Target, the putative N-acetyltransferase YedL from Alcaligenaceae: METELDGRLLALRQALAISIALSTRGHPQATGMALELLDDLRSHADSTPADAPFDAPVWVQGAQDELEQISRLVRAFTQTQD

Starting design, a 68-residue minibinder: SRPLRNVVRAMANVNPDSSDDIIELIEVTIDAIDELVETVSGDRALVRILKKLKGLLQAFIRFVRADS

The two are predicted to dock like this:
Amino acid sequence: METELDGRLLALRQALAISIALSTRGHPQATGMALELLDDLRSHADSTPADAPFDAPVWVQGAQDELEQISRLVRAFTQTQD
Amino acid sequence: SRPLRNVVRAMANVNPDSSDDIIELIEVTIDAIDELVETVSGDRALVRILKKLKGLLQAFIRFVRADS
Repeated sequence: METELDGRLLALRQALAISIALSTRGHPQATGMALELLDDLRSHADSTPADAPFDAPVWVQGAQDELEQISRLVRAFTQTQD
Repeated sequence: SRPLRNVVRAMANVNPDSSDDIIELIEVTIDAIDELVETVSGDRALVRILKKLKGLLQAFIRFVRADS
């Protein structure tokens, strides 16, 4: 169960990072805008549901961590461009 | 699941010089996001994040098409 979920999240993380890096390849401003959006999403992961007093803190922390890992992979893929 | 298998295949086969391959990768990633949204539909914060990521990917399809 947990191993299957981890594999799904890892594959999605990789696909998102590759998609962003390739779609903005050769356009550093577009890559920077995408990274800025990812950072904005990470910063506001738990800010929208004011009427949900039991936001899932574990899910929020996981989402923030995943968005950070996606951002790191985008930077890495962009730096290894040939 | 089928969307996840399609994501893995598209990542393995993408030609970074092919706009069609890049768009295919983005489209299958959107399908995987849609499946995940259904799975976590009870978590409003996560659904919102996933839908914003989907919107970003849809914008990049348009960007790749305009640049090709």

The site was a largely helical surface, with nonpolar target residues such as L12, L16, I18, I20, L22 and L41 alongside polar ones such as R8, S23, R25 and H27. The binder met it with three helices and the loop after helix 1. Every structure and outcome here was computed by a model that rates predicted interfaces; none was measured.

## Design 1: L46V

L46V, in binder helix 3, scored level with the start. The leucine had only grazed target W59 and A63, and the shorter valine made no consistent contact. Binder I49 also lost its contact with target A45, at no evident cost. The start remained the running best.

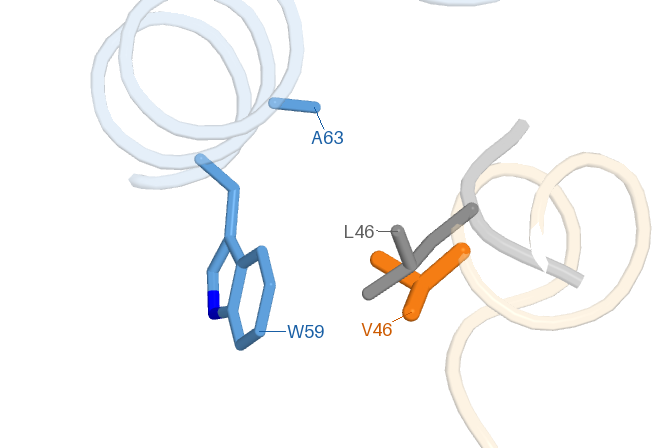
L46V beside target W59 and A63, with the old side chain gray, the new one orange and target residues blue. Only one of the repeated predictions is pictured each time, with dashes for its possible hydrogen bonds; only those that persist from model to model count as bonds in the text.

## Design 2: L57F

With L57F, computed binding went down. In helix 3 the leucine had rested against target L16, whereas the phenylalanine variant could not be placed confidently on the target. The ring may have been too bulky for that space, and leucine stayed.

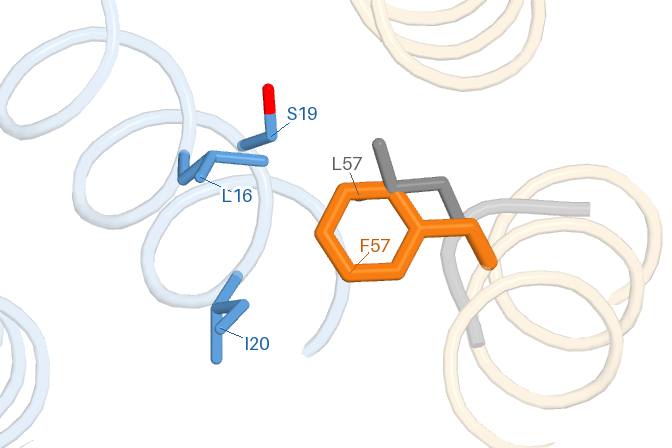
L57F with target L16, S19 and I20.

## Design 3: D17W

D17W, in the loop after helix 1, scored below the start and was dropped. The aspartate had formed a salt bridge with target R25, which tryptophan cannot do. Losing that charge pair was a plausible cause, though there was no reliable model of the new complex to inspect.

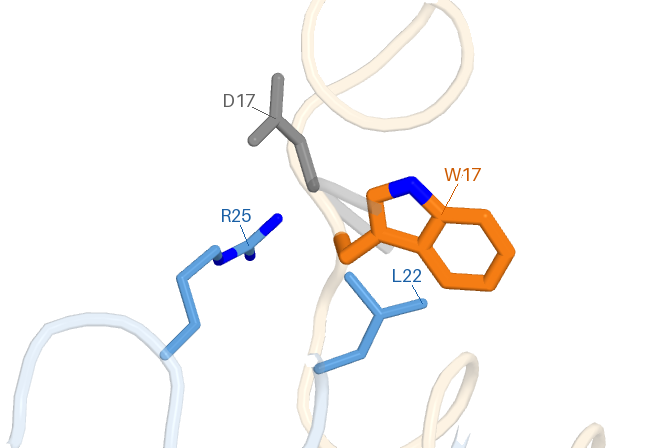
D17W with target L22 and R25.

## Design 4: L53S

The helix 3 mutation L53S gave a predicted loss. Leucine had packed against target L41 and L67; with serine, the binder's position became uncertain. A small polar side chain probably left that greasy patch poorly covered. Leucine was retained.

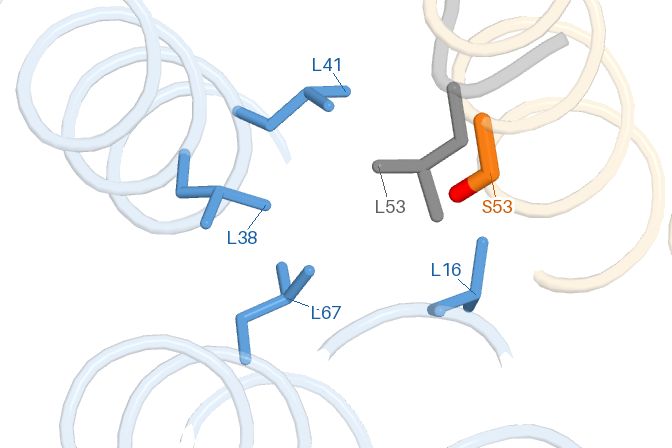
L53S among target L16, L38, L41 and L67.

## Design 5: A32R

Computed binding fell with A32R in helix 2. Alanine had just reached target L12, and the arginine variant yielded no trustworthy arrangement. A positive charge would probably sit badly between that leucine and the nearby target R8. The mutation was set aside.

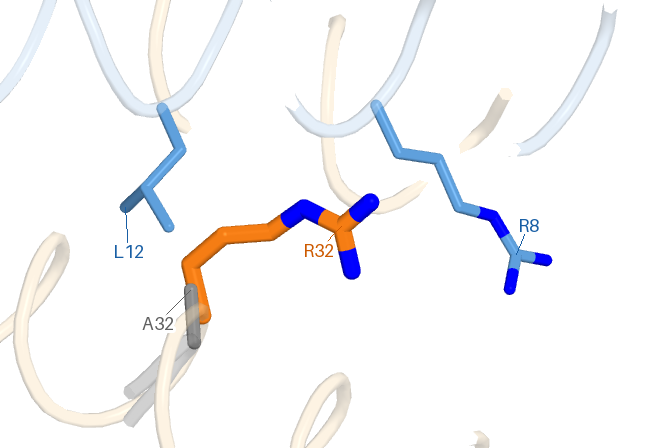
A32R near target R8 and L12.

## Design 6: M11E

M11E scored below the start, which was still the running best. From helix 1, methionine had lain across target A11, Q14, A15 and I18. The glutamate's contacts could not be assigned with confidence, but burying a carboxylate on this mostly nonpolar surface would be expected to be costly.

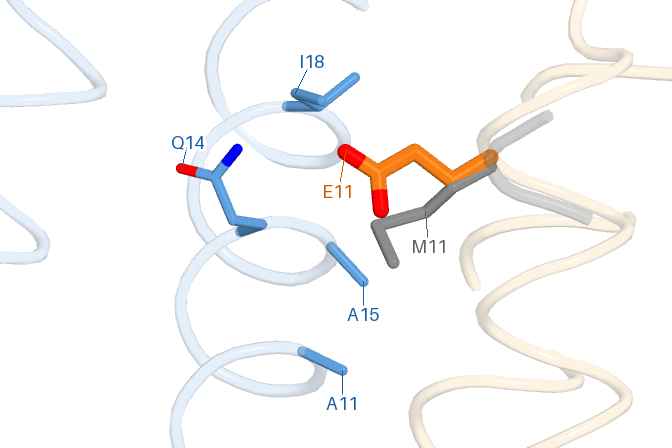
M11E facing target A11, Q14, A15 and I18.

## Design 7: R48T

R48T left computed binding essentially unchanged and was not carried forward. Neither arginine nor threonine at this helix 3 position held a stable contact with the target, which fits the indifference.

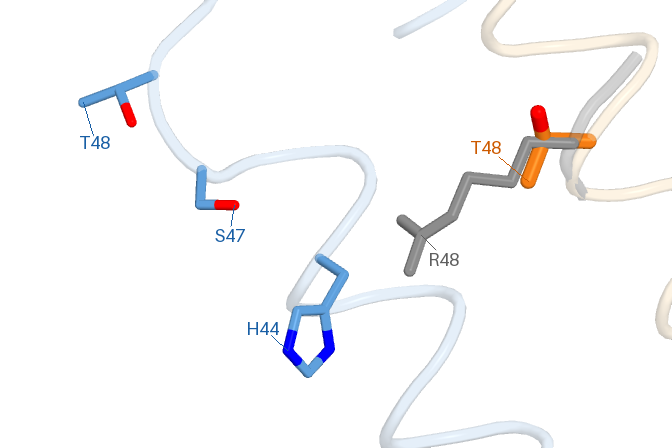
R48T with target H44, S47 and T48.

## Design 8: D43I

D43I, in the loop between helices 2 and 3, gave a predicted gain. Aspartate had only brushed target W59, whereas isoleucine packed against it. A branched hydrocarbon probably suited the broad indole ring better than a carboxylate did. This design became the running best.

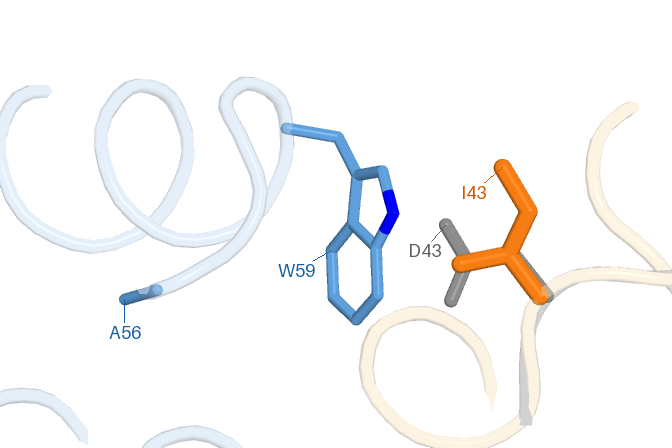
D43I beside target A56 and W59.

## Design 9: A45G

Adding A45G sent computed binding up, and the mutation was kept. Binder A45, early in helix 3, had leaned on target W59, and glycine hardly reached it, so the local contact did not explain the gain. Elsewhere, binder R44 formed a salt bridge with target D51, and binder L56 picked up target A34. Removing the methyl group may have let the helix settle differently.

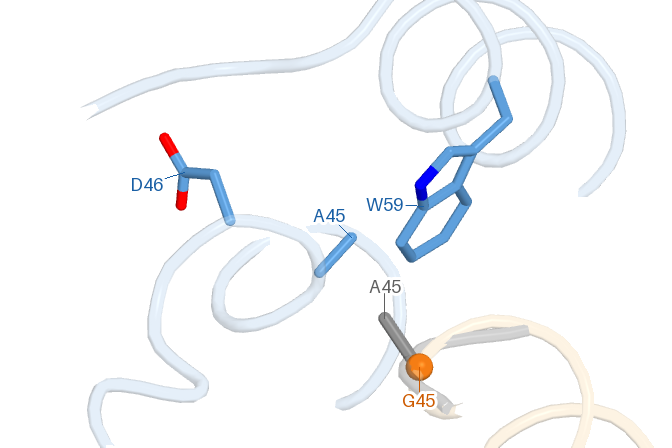
Binder A45G with target A45, D46 and W59.

## Design 10: D17L

D17L scored far below the running best and was discarded. Leucine packed against target L22 and made a backbone hydrogen bond to target R25, but the salt bridge was gone. Binder T29 gained a hydrogen bond to target S19, and binder L36 and F63 gained packing with target L9 and S23, respectively.

Helix 1, however, lost ground: binder L4 left target R8, and binder M11 left target Q14 and A15. Since both tryptophan and leucine fared worse than aspartate, the charge pair seemed important, perhaps for holding the loop and helix 1 in register.

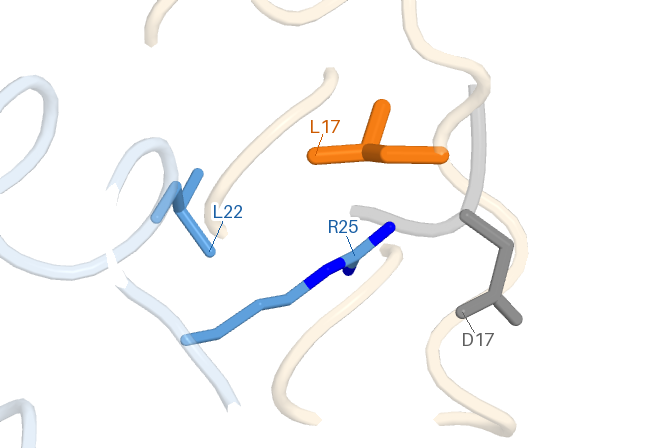
D17L with target L22 and R25.

## Design 11: A32L

A32L raised computed binding and gave a new running best. Where alanine had scarcely met target L12, leucine lay against target R8, A11 and L12. Binder P16 gained target L22 and binder L36 gained target R8 and L9, while binder L53 lost target L67. Set beside A32R, this suggested room for a larger side chain, provided it was nonpolar.

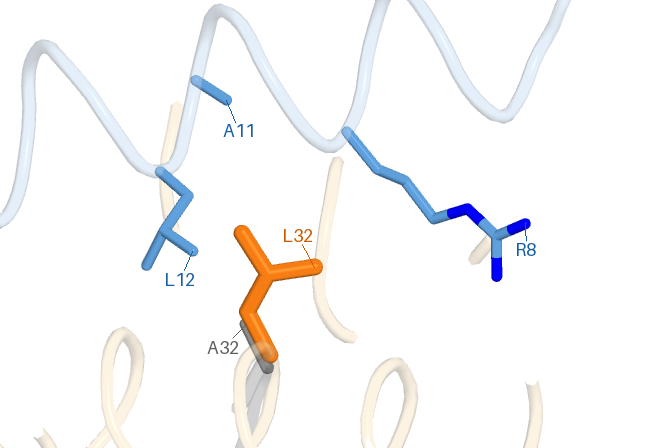
A32L against target R8, A11 and L12.

## Design 12: F60L

F60L, in helix 3, scored above the running best and was carried forward. Phenylalanine had contacted target I20, S23, T24 and A34; leucine kept only I20 and S23. The contacts alone did not account for the gain, although the rigid ring may have been a tight fit.

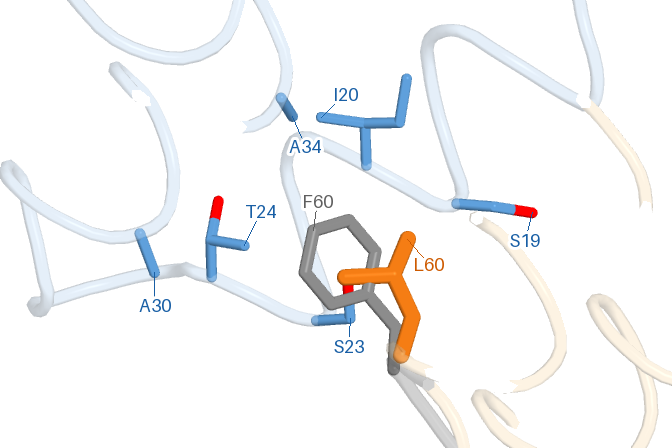
F60L with target S19, I20, S23, T24, A30 and A34.

## Design 13: D67L

D67L made no appreciable difference to computed binding. At the end of helix 3, a hydrogen bond to target H27 gave way to packing against the same residue. Histidine can take either kind of partner, and the exchange was apparently even. The running best kept its aspartate.

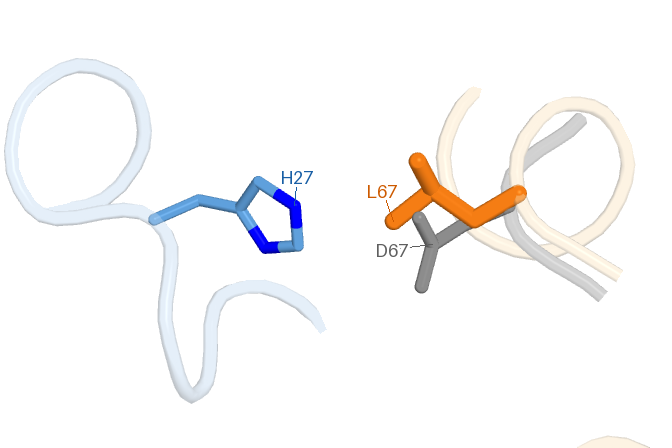
Binder D67L beside target H27.

## Design 14: L60Y

A predicted loss followed L60Y. Tyrosine retained the leucine's contacts with target I20 and S23, reached T24 and A34, and hydrogen-bonded to the backbone of target A30. Both aromatic residues had thus touched more of the target than leucine yet scored below it, suggesting that a smaller aliphatic shape fitted better. Leucine stayed.

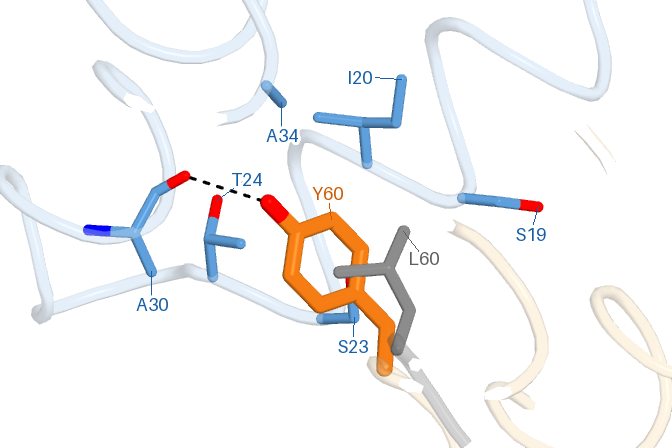
L60Y with target S19, I20, S23, T24, A30 and A34.

## Design 15: L4Q

L4Q, in helix 1, scored on a par with the running best and was not adopted. Like leucine, glutamine packed against target G7 and R8, and it added a hydrogen bond to the G7 backbone. Binder V7 and D67 gained packing with target A11 and H27, respectively, while binder L36 lost target R8. These shifts may have offset one another.

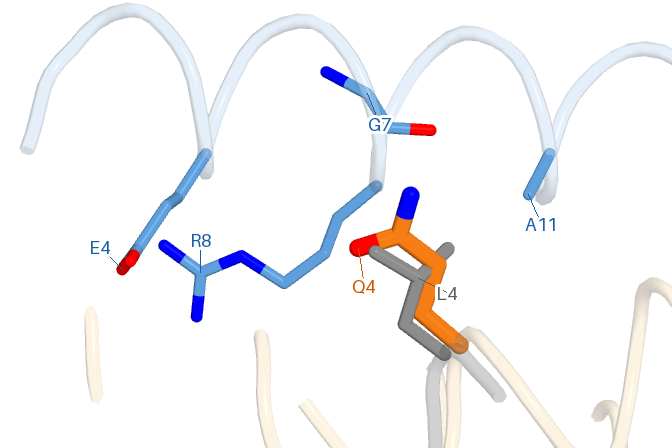
L4Q near target E4, G7, R8 and A11.

## Design 16: I26R

Computed binding went down with I26R in helix 2, so the running best stood. Isoleucine had skimmed target S19 and S23, and arginine made a hydrogen bond to S23. Binder L53 gained target L16, but binder L4, P16 and F63 lost their packing with target G7, L22 and S23, respectively. Accommodating the long, charged side chain may have cost more than its hydrogen bond returned.

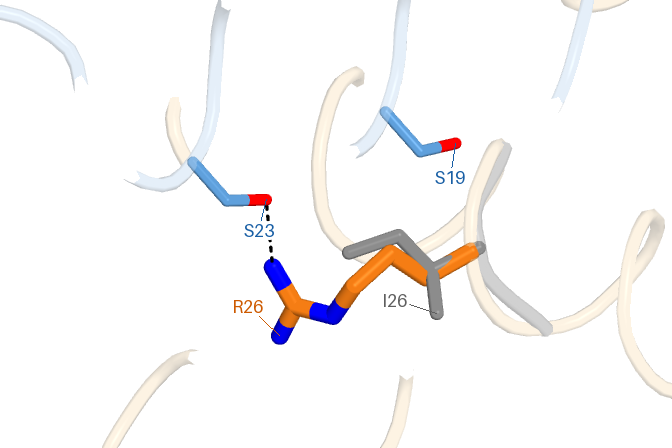
I26R facing target S19 and S23.

## The overall best

The best was design 12, carrying A32L + D43I + A45G + F60L. It scored far above the start, and its interface was predicted with confidence.

Its sequence: SRPLRNVVRAMANVNPDSSDDIIELIEVTIDLIDELVETVSGIRGLVRILKKLKGLLQALIRFVRADS

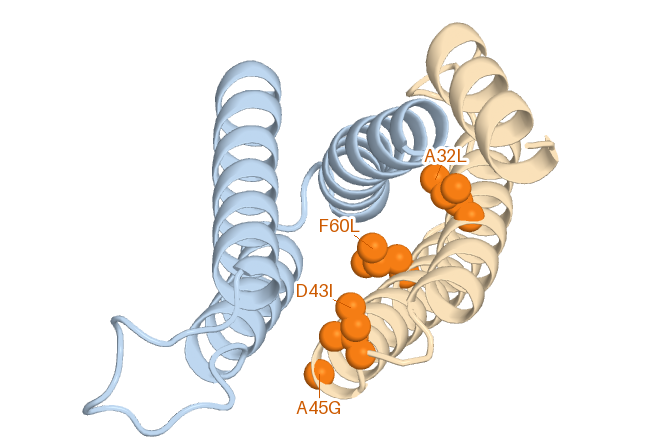
The whole final complex, with the target pale blue, the binder pale orange and the side chains that differ from the start as orange spheres.

## What this target wants

The predictions favored a broad nonpolar face spread over all three binder helices. They preferred methionine to glutamate at binder position 11, over target A15 and I18, and leucine at binder positions 32, 53, 57 and 60, against target L12, L41, L16 and I20, respectively. Near target W59, they favored isoleucine at binder 43 and, with that in place, glycine at 45, whose benefit seemed indirect.

The polar contact with the strongest support was the salt bridge from binder D17 to target R25. In the best design, binder E35 and T39 also made polar contacts with target R8, though neither was varied. Binder positions 4, 46, 48 and 67 each tolerated the one substitution tried.

The predictions argued against a hydrophobic replacement for binder D17, aromatic rings at 57 or 60, serine at 53, glutamate at 11 and arginine at 26 or 32. An added hydrogen bond or a wider footprint did not by itself raise computed binding; nonpolar side chains of a fitting size appeared to matter more.